# Mutating a minibinder against Mobile mystery protein A

## The starting design

The target was Mobile mystery protein A from a Chitinophagaceae bacterium, and the binder was a 64-residue minibinder. All structures and binding outcomes described here came from computation, and none was measured.

Target sequence: MVNKKQRLILEQVSRNLATFQQGAYTPFPSEGWVRTIRKAINMSLAQLARRLQKKPPTVNDFEKREQAGTITLQSLREIAEAMDMKLVYAIVPKSGTLDEMVNEKVALKAQEIVNRTSTTMALEDQENTKARLLDAFAEKKIELKNEMPKFLWD

Starting binder sequence: SPENRREVRRLRRMAMALYREDQGERVEDFSPEERRALREAKEEFSPGNRRPILRFMSEAFARL

A model of the two together, with the target as the first chain:
Amino acid sequence: MVNKKQRLILEQVSRNLATFQQGAYTPFPSEGWVRTIRKAINMSLAQLARRLQKKPPTVNDFEKREQAGTITLQSLREIAEAMDMKLVYAIVPKSGTLDEMVNEKVALKAQEIVNRTSTTMALEDQENTKARLLDAFAEKKIELKNEMPKFLWD
Amino acid sequence: SPENRREVRRLRRMAMALYREDQGERVEDFSPEERRALREAKEEFSPGNRRPILRFMSEAFARL
């Protein structure tokens, strides 16, 4: 069965993430983005604190939490807006496109299923057996990619 | 279905071409059809997507 809706969603999300994947190669600054940008535009800690209606030690703590990765998205968004900026973020595959990541999982699962179900196959000759194994693998890949079952992620 | 069988045959040709290259066979010795299958495979599959195919073939063929 072909899960056309799931396939279209995957394709569209893969395209949308491609824009962010170029930016993923920019390293996270060691002081975090908030402190780095604040210094680059020459905004003092006290000035940012006033825009947030907070005390300067509280904003210094926010900057430390960003550095540690413990700041909430809500806080980070509020701080960005206080600096007249917008928070933008994404979660991207470690390499390649999202569609390629799914294809890799499909192939790995297809291999697992075919290997498990073909261990007792009677052998006529090597070429016929190789062809049947490849056909079984290809058929399973097509099936799994068309269905996109949740168990790909087990 | 006819479309499924056509796709299976295409994938089989591509997988076999990748495997022969991986085993050290020289591309100069491939037929024109096999060279086309190899080019199609490299266009369709990233290096990461080729690895599970080659692992499957290596493991399955070793048991013959």

The binder lay against a helical part of the target, mainly through its own helices 1 and 3. On helix 1, E7 touched target I142, V8 met D135, A138 and E139, and L11 rested against A138 and I142. Binder R12 lay along target L134 and formed a salt bridge with D135.

On helix 3, P52 met target A107 and L108, I53 met F137, and M57 met L134. Binder F56 sat among target Q111, V114, L133, L134 and F137, while E59 hydrogen-bonded to Q111. Binder F61 covered target K130 and L134, and the terminal L64 reached Q126, T129 and K130.

Each step below was built on the template, meaning the best design up to that point, and compared with it.

## Around target L134

Step 1 was A15->L, and this variant was predicted to bind the target better. The small alanine on helix 1 had only grazed target L134, whereas leucine reached both L134 and F137. The longer side chain probably helped by covering more of this hydrophobic patch.

The rest of the interface shifted too. Binder F45 gained contact with target K141, and F61 with L133. Binder P52 drew away from target A107, F56 left L134, and E59 lost its hydrogen bond to Q111. The L15 design became the template.

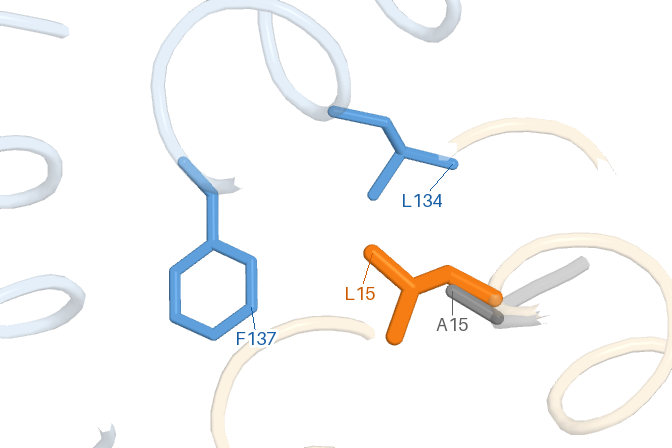
A15->L beside target L134 and F137, with the old side chain in gray, the new one in orange and target residues in blue. Throughout, dashed lines are the polar contacts of just the one model drawn; the discussion ignores those that don't recur across predictions.

Step 2 combined N49->R with F61->Y, which appeared in the model to impair binding severely. In the template, binder N49 had touched target E104, and F61 had rested on K130, L133 and L134. The double mutant could not be placed reliably, so there were no new contacts to examine. A tyrosine hydroxyl might fit poorly on a nonpolar surface, and arginine adds bulk and charge, but neither mutation could be singled out. Both were dropped.

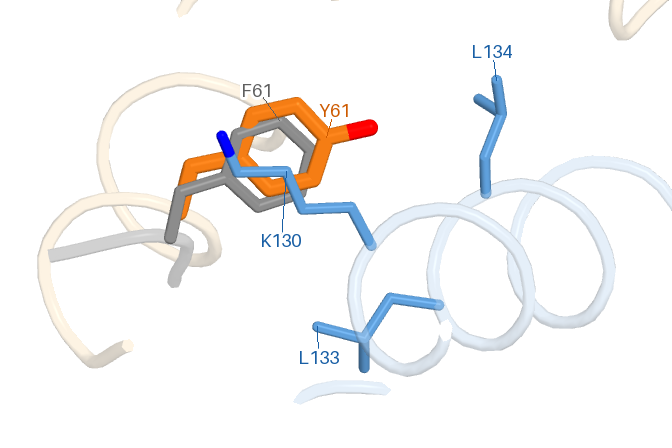
F61->Y with target K130, L133 and L134.

Step 3 modeled R12->Q, and the prediction was much weaker binding. Binder R12 had run along target A131, L134 and D135, ending in a salt bridge to D135. With glutamine, the model found no trustworthy arrangement of the complex. Glutamine is shorter and neutral, so the loss of the charge pair was a plausible cause. R12 stayed.

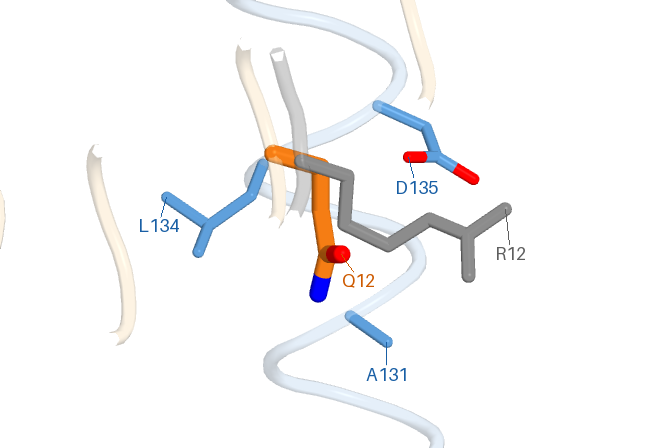
R12->Q with target A131, L134 and D135.

## Binder position 11

In step 4 the binder took on L11->G, and its engagement with the target was expected to be greatly impaired. Leucine had leaned on target A138 and I142, while the glycine variant had no dependable docked structure. Glycine offers no side chain to the interface and tends to destabilize helices, and either effect could have contributed. It was discarded.

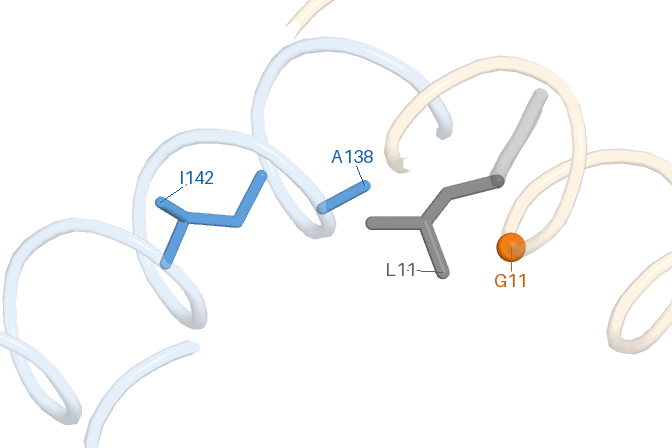
L11->G with target A138 and I142.

Step 5 was L11->F, a variant predicted to bind worse. The ring kept contact with target A138 and reached K141, but gave up I142. Binder F45 also lost its contact with K141. Extra hydrophobic bulk did not seem to suit this spot, perhaps because a rigid ring adapts poorly to it. The template kept leucine.

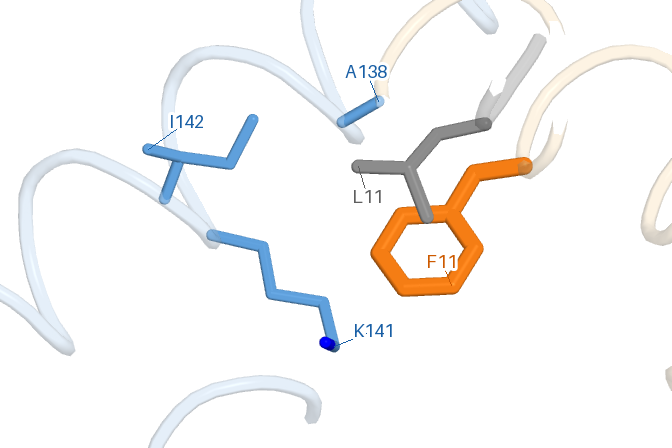
L11->F with target A138, K141 and I142.

In step 6, L11->V appeared to impair modeled binding. Valine touched target A138 but no longer reached I142, and binder R12 slipped off A131. The shorter side chain seemed to surrender a contact without supplying anything in return, and it was not kept.

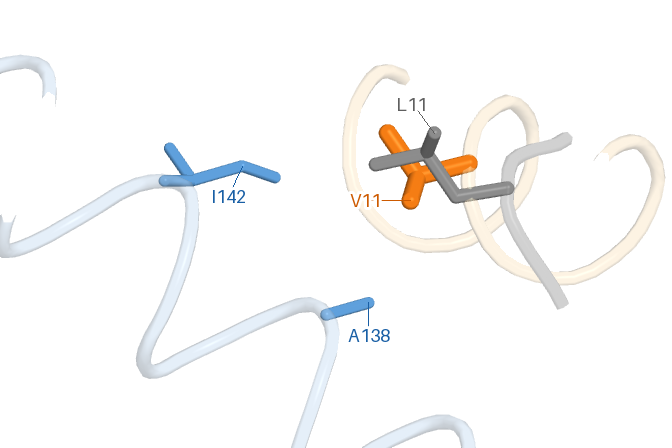
L11->V with target A138 and I142.

## The two ends of helix 3

Step 7 examined R63->H, which was computed to weaken binding. Binder R63 had hydrogen-bonded to target N115, while histidine made no consistent contact with the target. The backbone of binder L64 gained a hydrogen bond to target Q126, apparently too little to compensate. The long reach of arginine probably mattered here, and R63 was retained.

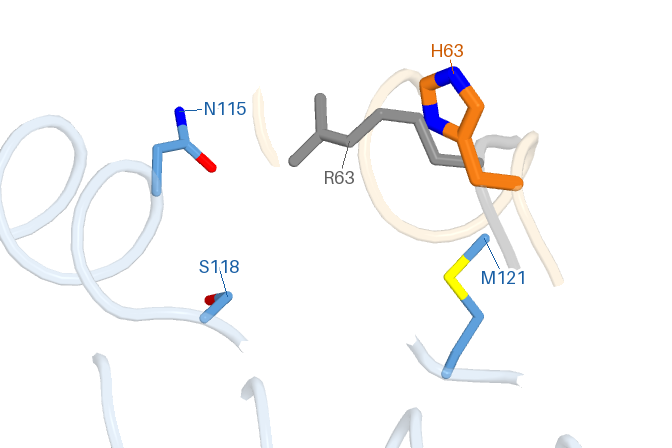
R63->H with target N115, S118 and M121.

With N49->H in step 8, the binder's engagement with the target was expected to stay about the same. Histidine touched target E104 just as asparagine had. Exchanging one polar, largely neutral side chain for another seemed to offer nothing new, so the template was unchanged.

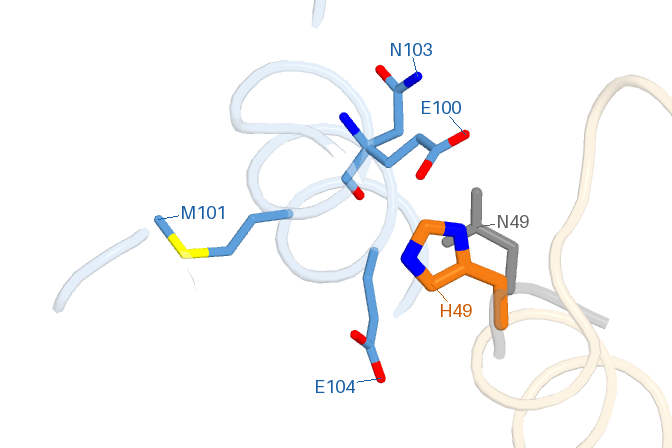
N49->H with target E100, M101, N103 and E104.

## Along the target helix from K130 to I142

Step 9 was L11->E, and the variant was predicted to bind better. Glutamate kept the contact with target A138, lost I142 and formed a salt bridge with K141. Binder F45 no longer touched K141.

The comparison with step 5 was informative. Phenylalanine had also traded I142 for K141 and lost the F45 contact, yet it had fared worse than leucine. The likely difference was charge: glutamate could rest its nonpolar stem against A138 and pair its carboxylate with the lysine. E11 joined L15 in the template.

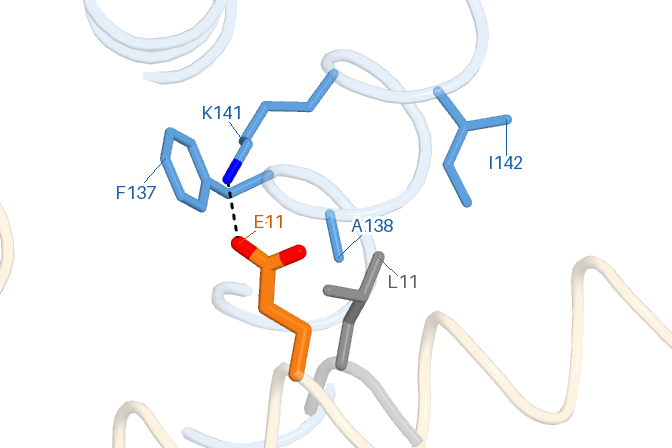
L11->E with target F137, A138, K141 and I142.

In step 10, E7->M together with F61->E appeared to reduce predicted binding sharply. Binder E7 had touched target I142, and F61 had covered K130, L133 and L134. No reliable complex emerged for the pair. Placing a carboxylate against two leucines could be costly, even with a lysine nearby, but this step could not separate that from any effect of M7. Neither was carried forward.

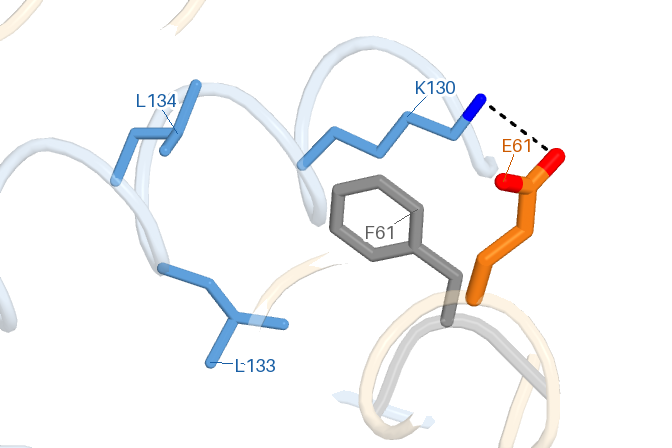
F61->E with target K130, L133 and L134.

Step 11 modeled V8->I, which seemed to leave binding essentially unaffected. Isoleucine kept valine's contacts with target D135, A138 and E139 and added I142. The extra contact brought no clear predicted benefit, so V8 remained.

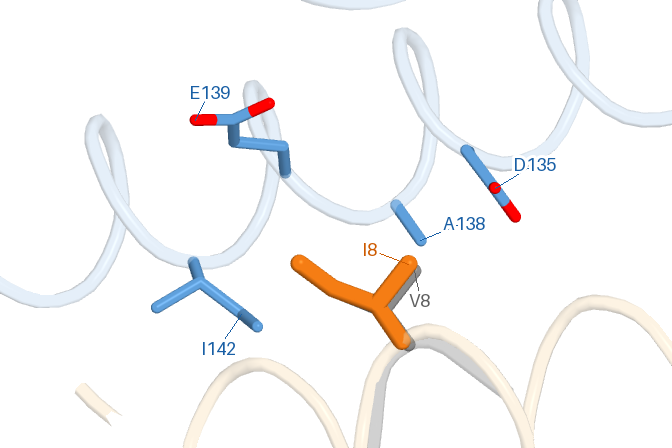
V8->I with target D135, A138, E139 and I142.

## Along helix 3

When the binder took on P52->V in step 12, its engagement with the target was expected to be impaired. Proline had by then only brushed target L108 and Q111, whereas valine settled against E104, A107 and L108. Binder S46 gained contact with target E100, N49 with N103, and I53 with F137.

On helix 1, however, V8 lost target A138 and R12 lost A131. The binder may have tilted toward helix 3 at the expense of helix 1, though the contacts alone did not settle this. The mutation was set aside.

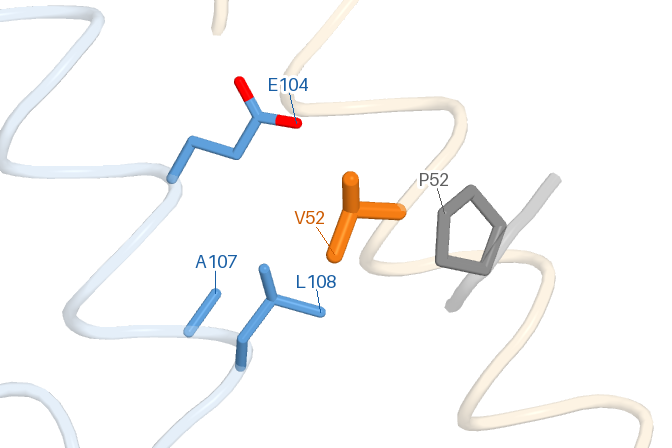
P52->V with target E104, A107 and L108.

Step 13 was F61->K, and this variant was predicted to bind far worse. The phenyl ring had lain on target K130, L133 and L134, and with lysine the model could not settle on a credible binding mode. Lysine would bring a positive charge next to K130 and remove a flat nonpolar face from the leucines. Because this mutation came alone, it also made position 61 a reasonable suspect in steps 2 and 10. F61 stayed.

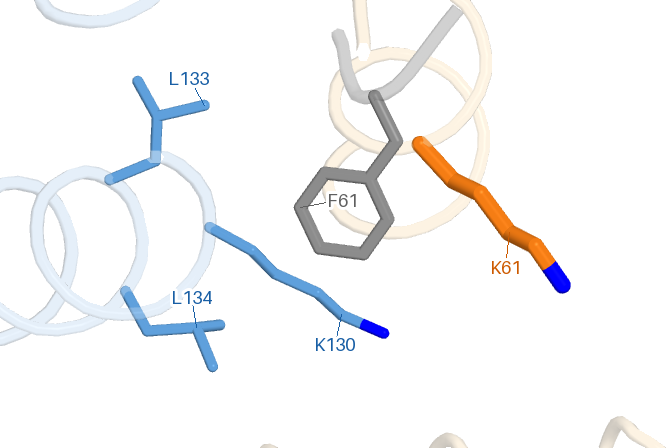
F61->K with target K130, L133 and L134.

In step 14, R63->T appeared to impair computed binding greatly. Like histidine, threonine lost the hydrogen bond to target N115 and found no stable partner. New contacts of binder P52 with target L108 and of L64 with Q126 did not make up for it. Threonine is shorter still and less favorable in a helix, which might explain the larger drop. The template kept R63.

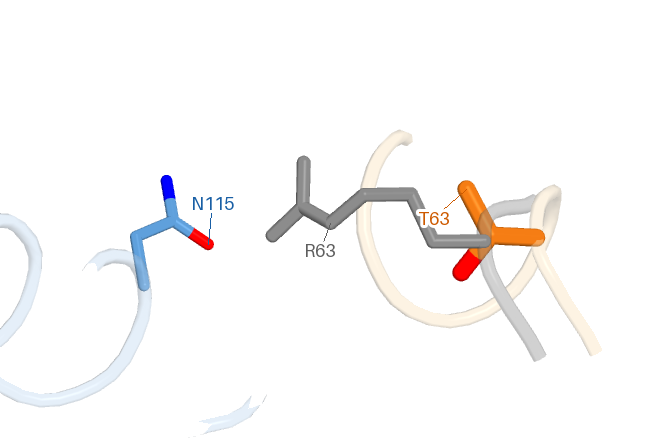
R63->T with target N115.

## Around target F137 and K141

Step 15 modeled L15->F with P52->V, and the pair was predicted to enhance binding. Phenylalanine kept leucine's contacts with target L134 and F137 and extended to A138 and K141. Valine replaced the glancing touch of proline with firmer contact at A107 and L108. Binder S46 also gained target E100, I53 gained F137, and L64 gained Q126.

P52->V alone had been unfavorable on this same template, so F15 made the difference when valine was present. Its broad ring may have steadied helix 1, whose contacts were not lost this time. F15 was never tested with P52, so whether valine itself helped remained open. Both mutations entered the template.

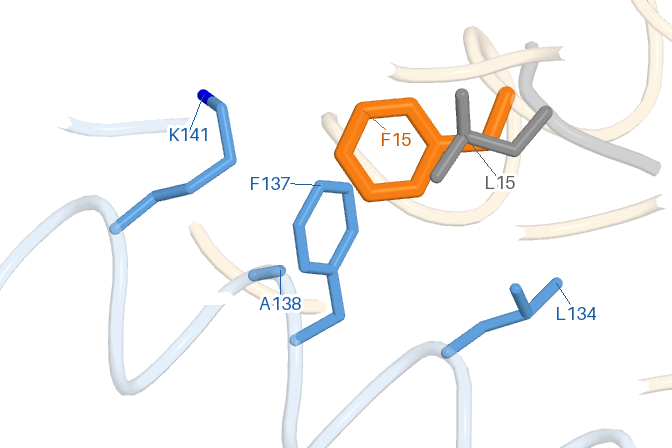
L15->F with target L134, F137, A138 and K141.

With F61->W in step 16, the binder's engagement with the target was expected to weaken. Tryptophan touched target K130 and L134, as phenylalanine did in this template. Elsewhere, binder F15 lost target L134 and F56 lost N115. The larger ring seemed to hold the site while nudging other side chains out of place, and it was not adopted.

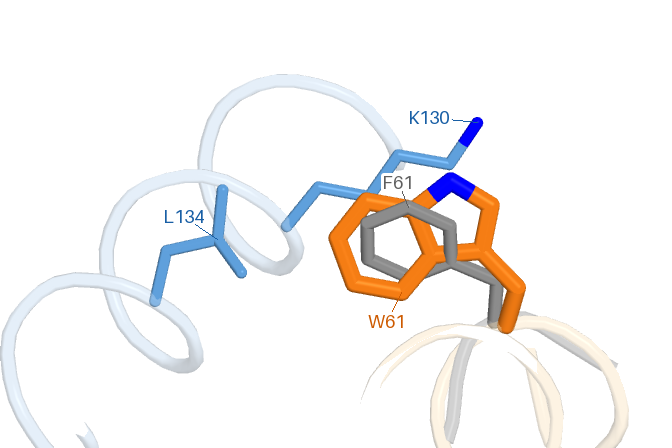
F61->W with target K130 and L134.

Step 17 was N49->E, giving a variant predicted to bind better. Asparagine had only skimmed target N103, E104 and A107. Glutamate rested against N103 and formed a salt bridge with K141, the lysine already paired with binder E11. Since histidine had changed little here on an earlier template, the negative charge was the probable source of the gain. E49 was carried forward.

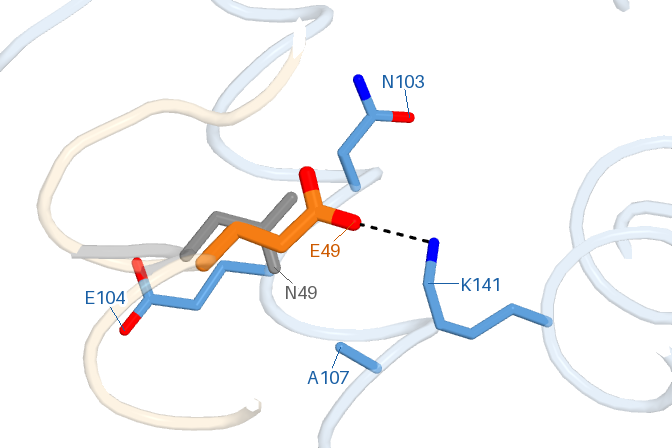
N49->E with target N103, E104, A107 and K141.

In step 18, E49->M with I53->L appeared to impair modeled binding. Methionine touched target N103, E104 and A107 and made a backbone hydrogen bond to E104, but the salt bridge to K141 was gone. Leucine met target F137 as isoleucine had, while binder F56 lost V114 and N115. Losing the charge pair would fit step 17, although L53 could also have disturbed the nearby F56. Neither mutation was kept.

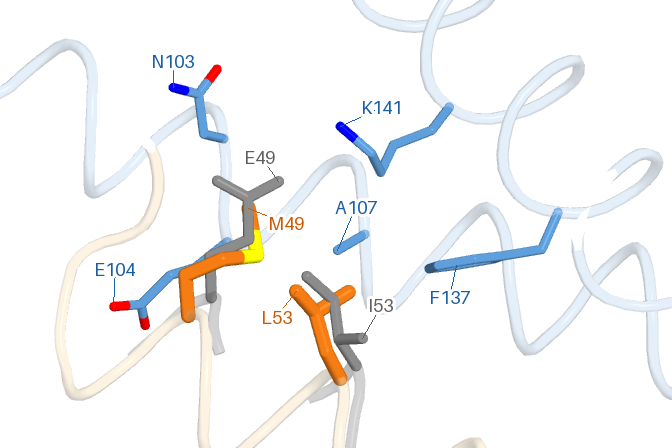
E49->M and I53->L with target N103, E104, A107, F137 and K141.

## The resulting design

The best design was the template from step 17, which differed from the start by L11->E, A15->F, N49->E and P52->V. It was predicted to bind far better than the starting design, and its interface was modeled with confidence.

Final binder sequence: SPENRREVRRERRMFMALYREDQGERVEDFSPEERRALREAKEEFSPGERRVILRFMSEAFARL

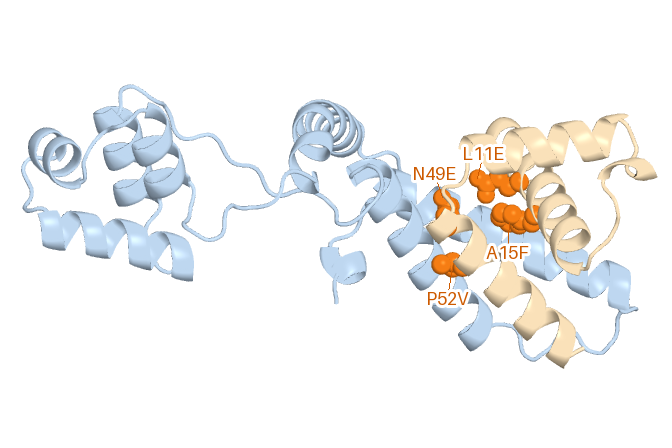
The whole final complex, with the target in pale blue, the binder in pale orange and the side chains that differ from the start as orange spheres.

## What this target wants from a binder

The predictions favored a hydrophobic center over target L134 and F137, supplied by binder F15, M16, I53, F56, M57 and F61. Position 15 rewarded size, with leucine preferred to alanine, and phenylalanine to leucine when V52 was present. Position 61 did best with phenylalanine. Tryptophan was less favorable, lysine much less so, and tyrosine and glutamate appeared only in poorly performing double mutants.

Around that center, the models favored specific polar partners: glutamates at binder positions 11 and 49 for target K141, arginine at 12 for D135, and arginine at 63 for N115. Position 8 accepted either valine or isoleucine, while valine at 52 was supported only alongside F15.

The predictions argued against shortening either arginine, putting a charge at 61, or using glycine, valine or phenylalanine at 11. Added contacts alone did not ensure a predicted gain. The favored mutations generally matched the local chemistry, with nonpolar surface over L134 and F137 and negative charge beside K141.